An antibody Fv against a FeoA-like domain

Target sequence: MAEDHLRISMSEMTAGEEGVVLEYQRGCMFKSRLASLGFTPGARVSMTQNYGHGPLIVTVRGTLVALGRGEAAKIIVERGH

Starting heavy and light chains: VH: EVQLQESGPSLVKPSQTLSLTCSVTGDSVTSDLWSWIRKFPGNKLEYMGYIRLNGGTVYHPSLKSRISITRDTSKNQYYLQLNSVTTEDTATYYCASDLRYVWGAGTTVTVSS VL: DIVLTQSPATLSVTPGDSVSLSCRASQSVGSSLHWYQQKSHESPRLLIKYADDLESGIPSRFSGSGSGTDFTLSINSVETEDFGMYFCQQGYRFPLTFGGGTKLEIK

Structure prediction before any mutation:
């Protein structure tokens, strides 16, 4: 059983993980864009692709969205849903 | 503006159950991670656990066998129940909002015969 | 569990002095390190979240820095209202943990 990191950045999620968006870290310069894509507090997300480098692919509100790692690093997610 | 207020007994006998209420105003008890934190004599703080937005709970491993955190959405309250208390459970108990970083005033509970 | 070690345990200063309080984590917490102030008979008050994000309403003489394992809370020109306890808290990995505190007191 993997240790459960309950409040992590989205960039730390592995493929197949699900979570809920909690907040954006300070210095997030992408809040408007992320909100328009559905990454708002309370939104359920699922990590589709995270190879540790390059863009991440995340499912939010039924839509696949590609995020840069800088963007994903600023989204705090609660795992274990 | 969110405010939290703890209520409950100030004295509990050993082996009994400690029950506390946190009354939340200014937001829904379903819109945050609502926690219980206690401060022991000597200023040591312990994060006891929390209830998630969806009602799921997460507890400190050392308390898992005797702690319960629940909520009542119609009263906008959440609760701490700590079973089988000992004098080592004597502390000031705080309820808190984790996403707003706001704490209640605290309530001191003494466990003594 | 991630242990947070605060130093010094007590810091005695005269108003007007500038001070730094240290919090060291036993393993990396990234930037998920928060600072609270607690005065006698009061609840803790958030000063800084995520290492360096000054909370609204907190005087600008407070600042934070660090990442990973080494974090610092700085107070430029301490005022009489600043005396009290200071705690760091990591929000990275459950169980969430607090440091043992630094008491800031008048010399």
């Amino acid at each position: 059983m993997a240790e459960d990191h309950l409040r992590i950045s989205m960039s730390e999620m592995t493929a197949g993980e699900e979570g809920v968006v909690l907040e954006y870290q300070r210095g997030c310069m992408f809040k408007s864009r992320l909100a328009s894509l559905g990454f708002t507090p309370g939104a359920r997300v699922s990590m589709t692709q995270n190879y540790g480098h390059g863009p991440l692919i995340v499912t939010v509100r039924g839509t696949l969205v590609a995020l840069g790692r800088g963007e994903a690093a600023k989204i705090i997610v609660e795992r274990g849903h | 503006e969110v405010q939290l207020q703890e209520s409950g007994p100030s004295l509990v006998k050993p082996s009994q159950t400690l029950s506390l209420t946190c009354s939340v105003t200014g937001d829904s008890v379903t819109s945050d991670l609502w926690s219980w934190i206690r401060k022991f004599p000597g200023n040591k703080l312990e994060y006891m656990g929390y209830i998630r937005l969806n009602g799921g709970t997460v507890y400190h491993p050392s308390l898992k066998s005797r702690i319960s955190i629940t909520r009542d959405t119609s009263k906008n309250q959440y609760y701490l129940q700590l079973n089988s208390v000992t004098t080592e459970d004597t502390a000031t108990y705080y309820c808190a909002s984790d996403l707003r970083y706001v704490w209640g005033a605290g309530t001191t509970v003494t466990v003594s015969s | 569990d991630i242990v947070l070690t605060q130093s010094p345990a007590t810091l005695s200063v005269t108003p007007g002095d500038s001070v730094s309080l240290s919090c060291r984590a036993s393993q990396s917490v990234g930037s998920s390190l928060h600072w609270y102030q607690q005065k006698s008979h009061e609840s803790p008050r958030l000063l800084i979240k995520y290492a360096d994000d000054l909370e609204s309403g907190i005087p600008s003489r407070f600042s934070g820095s660090g990442s990973g394992t080494d974090f610092t809370l700085s107070i430029n020109s301490v005022e009489t209202e600043d005396f009290g306890m200071y705690f760091c808290q990591q929000g990275y990995r459950f169980p969430l943990t607090f440091g043992g505190g630094t008491k800031l007191e008048i010399k």

The target is a ferrous iron transporter FeoA-like domain-containing protein from unclassified Chloroflexota, possibly just one domain of it. Antibody residues are labelled heavy or light and numbered sequentially along each chain, and unlabelled residues belong to the target. All structures and binding outcomes here are computed, and none has been measured.

The site spans strands and neighbouring loops. At the start, heavy Leu33 and Leu99 rest against Leu22. Heavy Asp98 forms a salt bridge with Arg7, which also hydrogen bonds to heavy Tyr47. Heavy Tyr50 and Arg52 engage Glu78, heavy Tyr101 and light Tyr50 hydrogen bond to Glu23, and light Asp52 and Asp53 pair with Arg26. The starting design is the first running best.

Carrying light F94R, the binder is predicted to bind about like the running best. In CDR-L3, the phenylalanine only grazes Glu3, whereas the arginine lies against Leu6 and forms a backbone-to-backbone hydrogen bond with Asp4. These new contacts bring no evident gain, and the mutation is not kept.

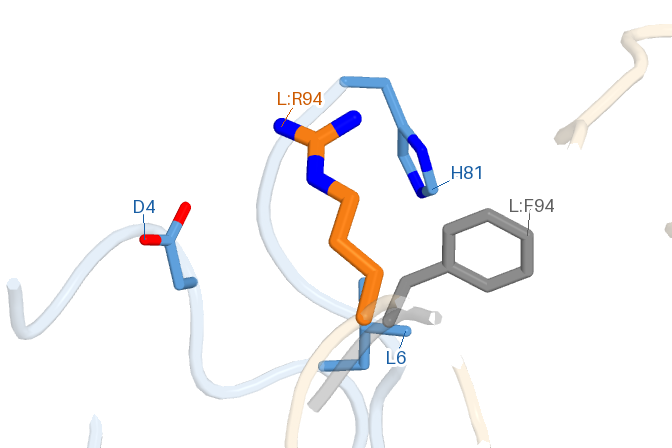
Light F94R near Asp4, Leu6 and His81, with the old binder laid onto the new pose; in close-ups the old side chain is gray, the new one orange and target residues blue. Here and below, any dashes link polar atoms that lie close in one sampled model; the discussion ignores those that don't recur across predictions.

From what the model says, heavy L99R likely diminishes binding. The CDR-H3 leucine sits against Leu22, and with arginine the complex has no reliable pose. A long, charged side chain is probably a poor partner for this hydrophobic spot, so the leucine stays.

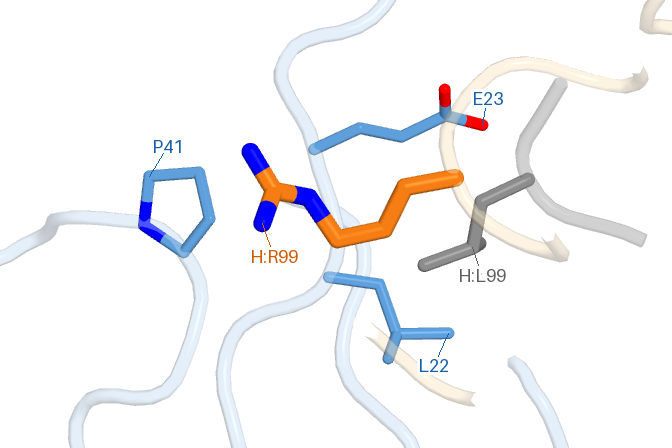
Heavy L99R with Leu22, Glu23 and Pro41.

The next mutant carries heavy V58L, and its predicted affinity falls. This CDR-H2 valine has no consistent contact with the target, and the leucine version cannot be placed with confidence. The contacts do not explain the loss, and the mutation is dropped.

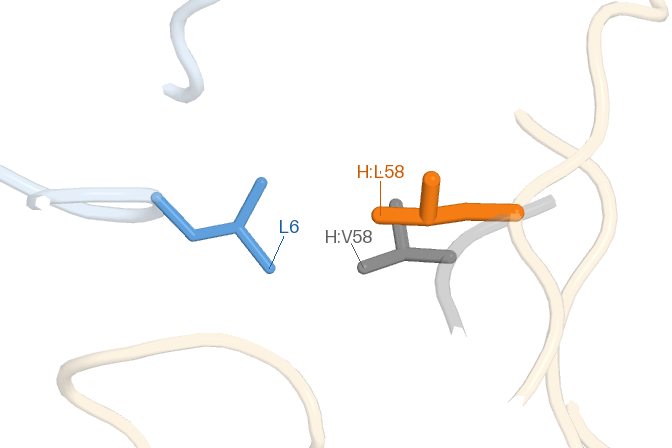
Heavy V58L with Leu6.

For the mutant with light D53R and light F94L, computed binding strength seems lower than for the running best. Light Asp53, in CDR-L2, pairs with Arg26, while light Phe94 hardly reaches the target. The mutant's pose is uncertain. Setting an arginine opposite Arg26 is the likelier cause, though the two mutations are not separated, and neither is kept.

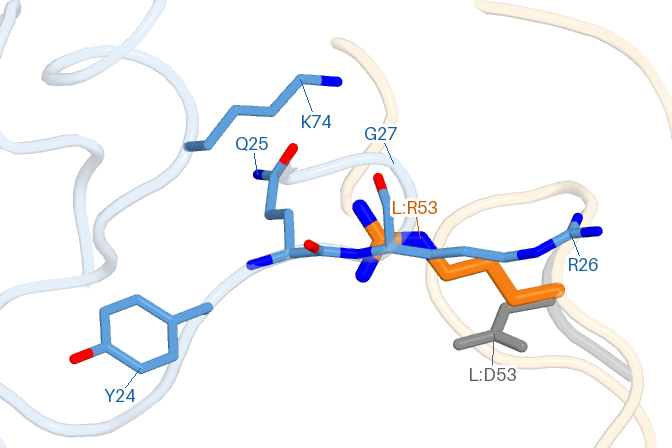
Light D53R near Gln25, Arg26 and Gly27, with the mutant laid onto the earlier pose.

Against the running best, heavy L53F is predicted to make a far better binder. The CDR-H2 leucine has no lasting contact, but the phenylalanine settles onto Val20, Pro41 and Gly42. Its broad ring probably covers a nonpolar patch that leucine leaves exposed, outweighing the loss of a backbone hydrogen bond between light Asp52 and Arg26. This mutant becomes the running best.

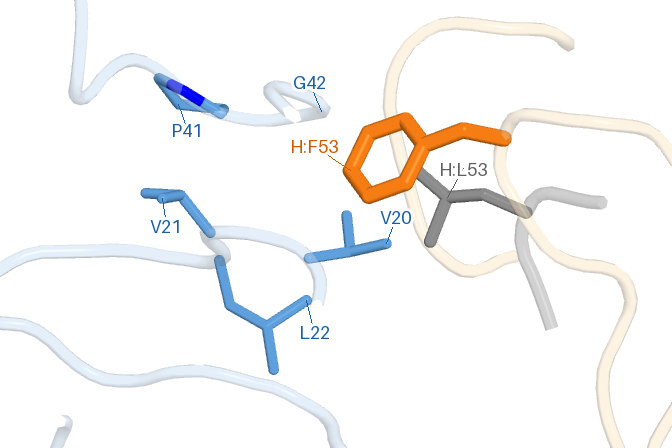
Heavy L53F with Val20, Leu22, Pro41 and Gly42.

Carrying light D52K and light D53K, the binder is expected to bind far worse than the running best. Light Asp52 forms a salt bridge with Arg26 and light Asp53 lies against it, whereas the lysine pair yields no dependable pose. Charge reversal beside an arginine plausibly turns attraction into repulsion. Both aspartates stay.

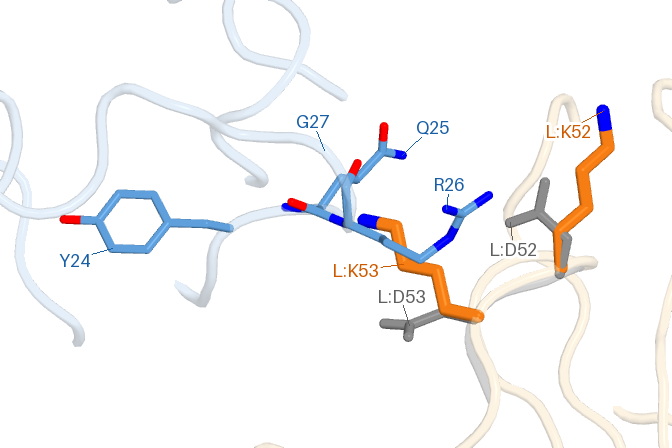
Light D52K and D53K near Gln25 and Arg26, with the mutant laid onto the earlier pose.

According to the model, heavy R52I with light D53R likely diminishes binding greatly. Heavy Arg52, in CDR-H2, forms a salt bridge with Glu78 and hydrogen bonds to His81, and light Asp53 touches Arg26. The mutant has no convincing pose. Isoleucine cannot make those polar bonds, and a positive charge again faces Arg26, so either could contribute. Both are discarded.

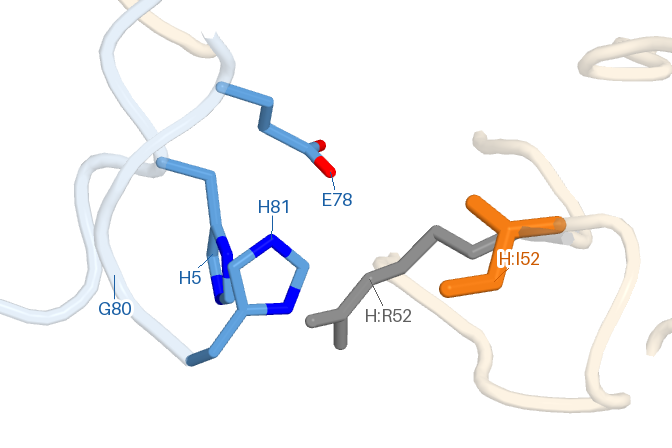
Heavy R52I near Glu78 and His81, with the mutant laid onto the earlier pose.

Heavy L99G and light D53N modify the binder together, and its predicted affinity falls steeply. The glycine only brushes Leu22 and Glu23, while the asparagine still lies against Arg26. Contacts rearrange around Glu78, and heavy Phe53 loses Pro41. Stripping the hydrophobic cover from Leu22 is a plausible cause, but the lost negative charge may also matter. The running best stands.

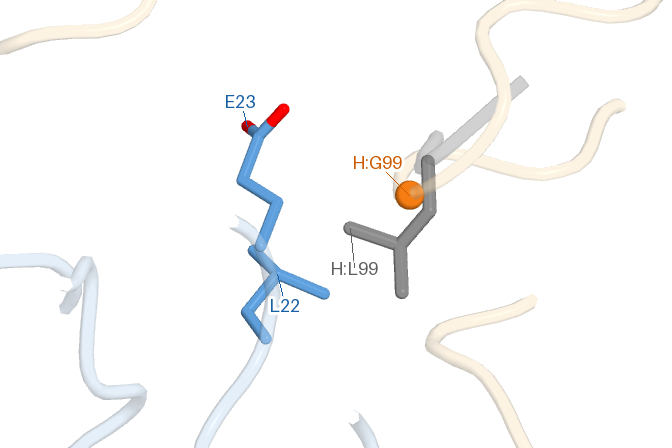
Heavy L99G with Leu22 and Glu23.

Modelled binding strength for the heavy R52N mutant seems about level with the running best. The asparagine gives up the arginine's bonds to Glu78 and His81 and finds no stable replacement. Those bonds therefore appear dispensable, perhaps because they compete with water. This also points toward light D53R in the earlier pairing, although isoleucine need not behave like asparagine. The arginine is retained.

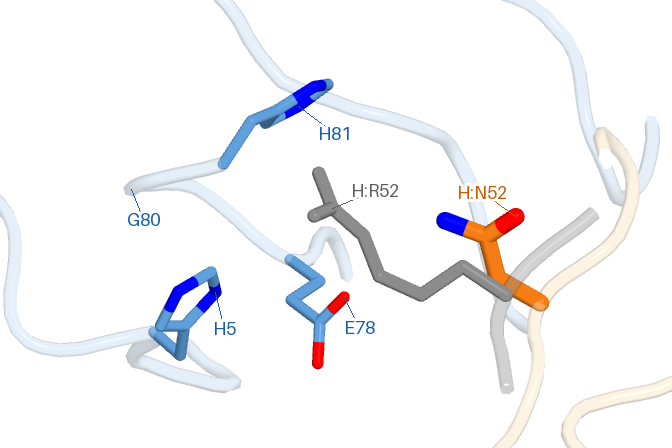
Heavy R52N with His5, Glu78 and His81.

Against the running best, heavy N54E with light Y92R is predicted to give a better binder. Heavy position 54, in CDR-H2, makes no regular contact before or after. In CDR-L3, the arginine keeps the tyrosine's backbone-to-backbone hydrogen bond with Arg7 and trades packing on Ile8 for a salt bridge with Glu12, on a helix. Heavy Arg52 loses its hydrogen bond to His81. The new charge pair may explain the gain, but neither mutation is tested alone. Both join heavy L53F in the running best.

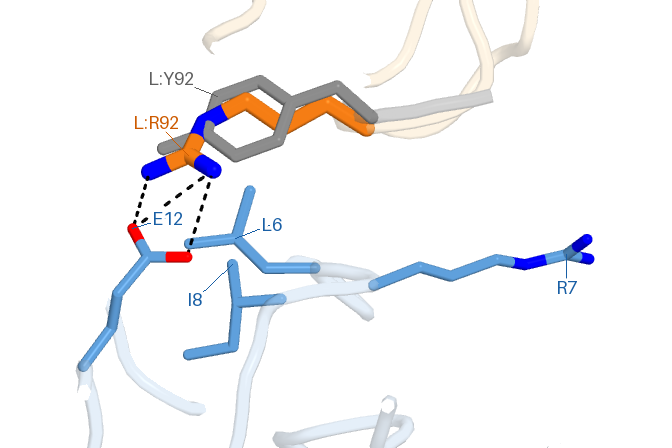
Light Y92R with Arg7, Ile8 and Glu12.

Carrying light L96P, the binder is predicted to bind far worse than the running best. The CDR-L3 leucine only skims Arg7, the proline has no persistent contact, and heavy Tyr101 stops packing against Glu23. So small a contact hardly accounts for the drop; proline may instead distort the loop or its fit against the heavy chain. It is rejected.

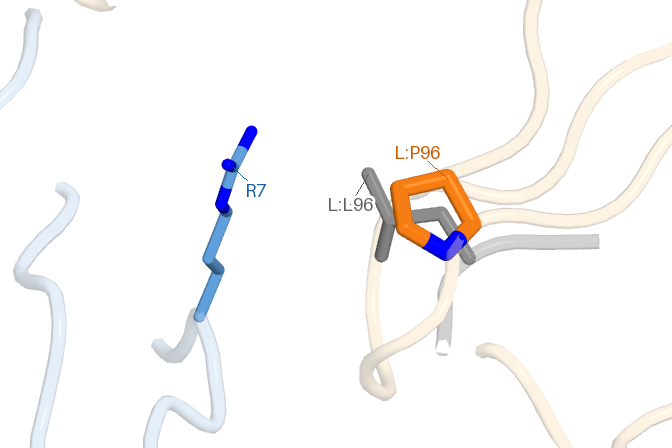
Light L96P with Arg7.

From what the model says, heavy S31N with light L96P likely weakens binding sharply. Heavy position 31, in CDR-H1, has no steady hold on the target with either residue. The proline again loses Arg7, and heavy Tyr101 loses its packing on Glu23, although light Asp52 regains its backbone hydrogen bond with Arg26. The proline alone is enough for a large drop, and neither mutation is kept.

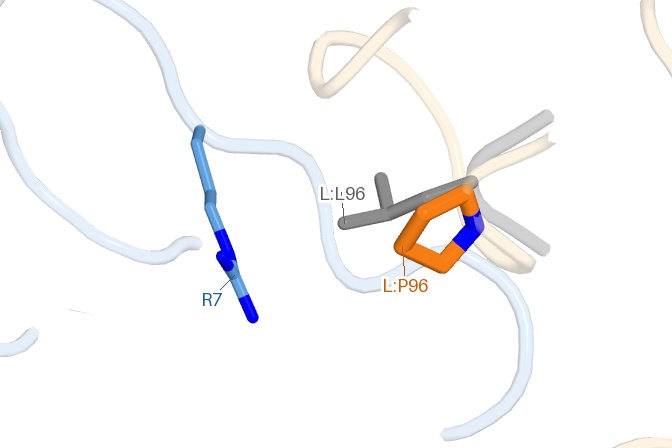
Light L96P with Arg7, in the mutant also carrying heavy S31N.

With heavy D98E, the binder's computed affinity falls. Both acids form the salt bridge from CDR-H3 to Arg7, but in the mutant heavy Phe53 loses a contact with Leu22 that it makes in the running best. The extra methylene may shift how the heavy chain sits, so matching the charge seems insufficient. The aspartate stays.

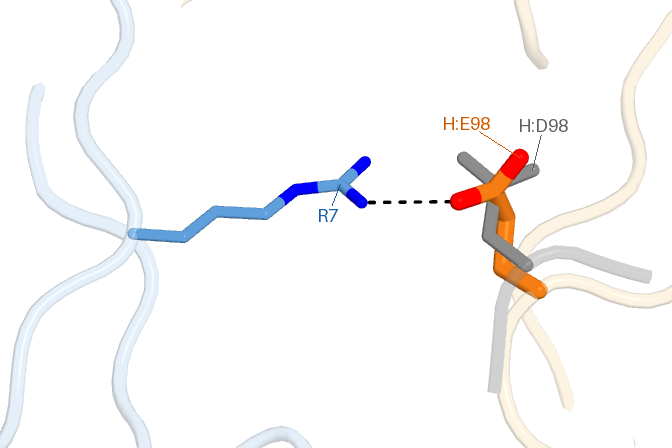
Heavy D98E with Arg7.

Predicted binding strength for the heavy F53T mutant is far lower than for the running best. The ring covers Val20, Leu22, Pro41 and Gly42, while the small, polar threonine holds on to none of them. Together with the earlier leucine, this suggests that the patch needs a large, flat side chain. The phenylalanine is kept.

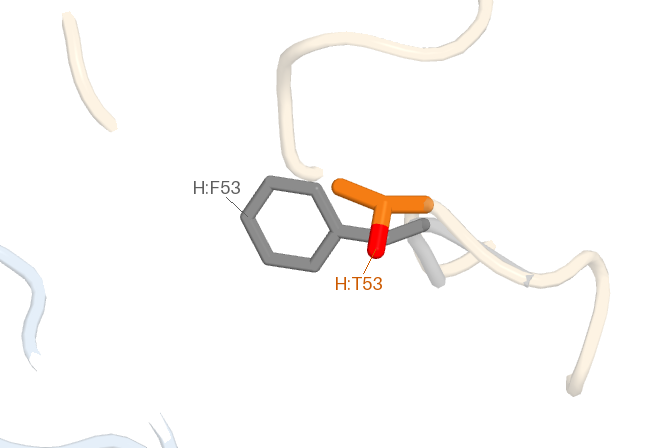
Heavy F53T, with the old binder laid onto the new pose and no target residue close enough to draw.

Against the running best, light F94M is predicted to leave binding essentially unchanged. Phenylalanine and methionine both make only glancing contact with Asp4 and His5. Like the arginine tried here, the methionine suggests a tolerant position at the rim of the interface. It is not adopted.

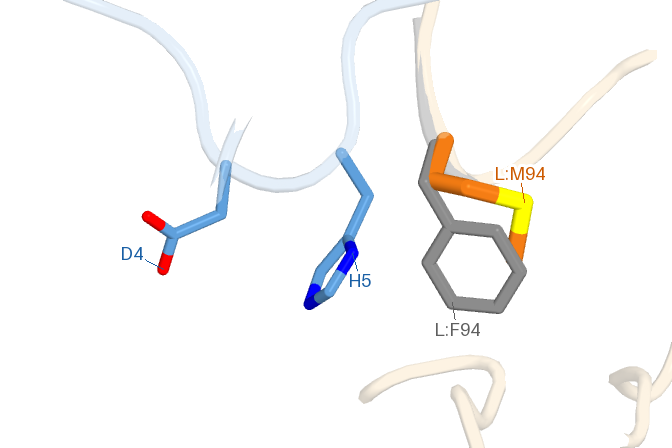
Light F94M with Asp4 and His5.

Carrying heavy L99V, the binder is expected to bind about like the running best. Valine still rests on Leu22. Elsewhere, packing increases around Arg7 and Glu78, while contacts with His5 and Leu6 and the backbone bond from light Arg92 to Arg7 are lost. A smaller aliphatic side chain evidently suffices here, but it offers no advantage, so the leucine remains.

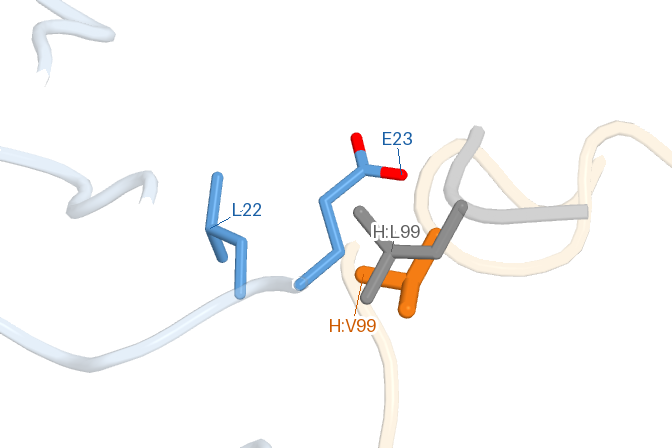
Heavy L99V with Leu22 and Glu23.

According to the model, heavy D98E with light G91L likely diminishes binding. The glutamate keeps the salt bridge to Arg7, and the CDR-L3 leucine presses against that arginine where glycine hardly reached it. Light Arg92 and Arg93 gain contacts, but heavy Phe53, Val58 and Tyr101 lose packing on Leu22, His5 and Glu23, respectively. The leucine does not rescue the loss already seen with heavy D98E, and both are dropped.

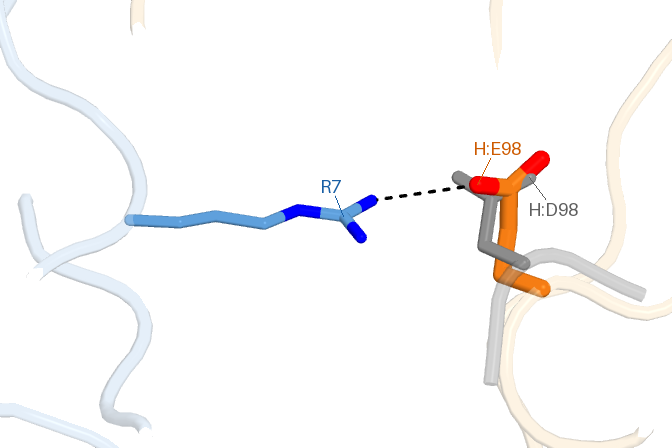
Heavy D98E with Arg7, in the mutant also carrying light G91L.

The best design overall carries heavy L53F, heavy N54E and light Y92R. It is predicted to bind far better than the start, with a confidently modelled interface.

Final heavy and light chains: VH: EVQLQESGPSLVKPSQTLSLTCSVTGDSVTSDLWSWIRKFPGNKLEYMGYIRFEGGTVYHPSLKSRISITRDTSKNQYYLQLNSVTTEDTATYYCASDLRYVWGAGTTVTVSS VL: DIVLTQSPATLSVTPGDSVSLSCRASQSVGSSLHWYQQKSHESPRLLIKYADDLESGIPSRFSGSGSGTDFTLSINSVETEDFGMYFCQQGRRFPLTFGGGTKLEIK

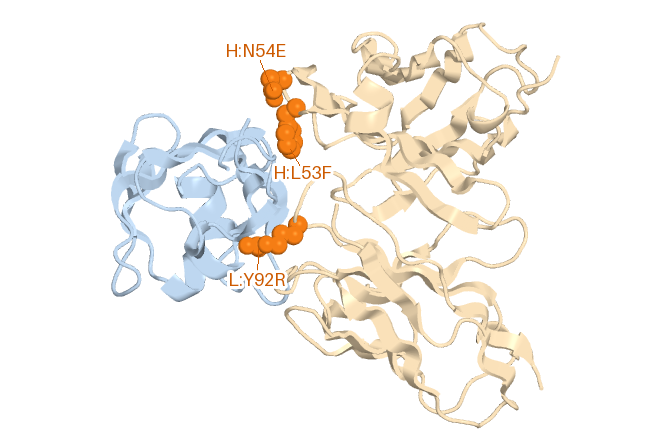
The whole final complex, with the target pale blue, the binder pale orange and side chains that differ from the start as orange spheres.

Against this target, the predictions most clearly favor an aromatic ring at heavy 53, covering Val20, Leu22, Pro41 and Gly42, and an aliphatic side chain, leucine or valine, at heavy 99 against Leu22. Around this hydrophobic centre they favor aspartate at heavy 98 for Arg7 and aspartates at light 52 and 53 beside Arg26. Arginine at light 92, reaching Glu12, is favored in combination with glutamate at heavy 54. Heavy Leu33 on Leu22, heavy Tyr50 on Glu78, and heavy Tyr101 and light Tyr50 on Glu23 also form the final interface, though none is varied.

Light 94 appears permissive, and heavy 52 accepts asparagine. The predictions argue against positive charges facing Arg26, threonine at heavy 53, arginine and probably glycine at heavy 99, lengthening the side chain at heavy 58 or 98, and proline at light 96.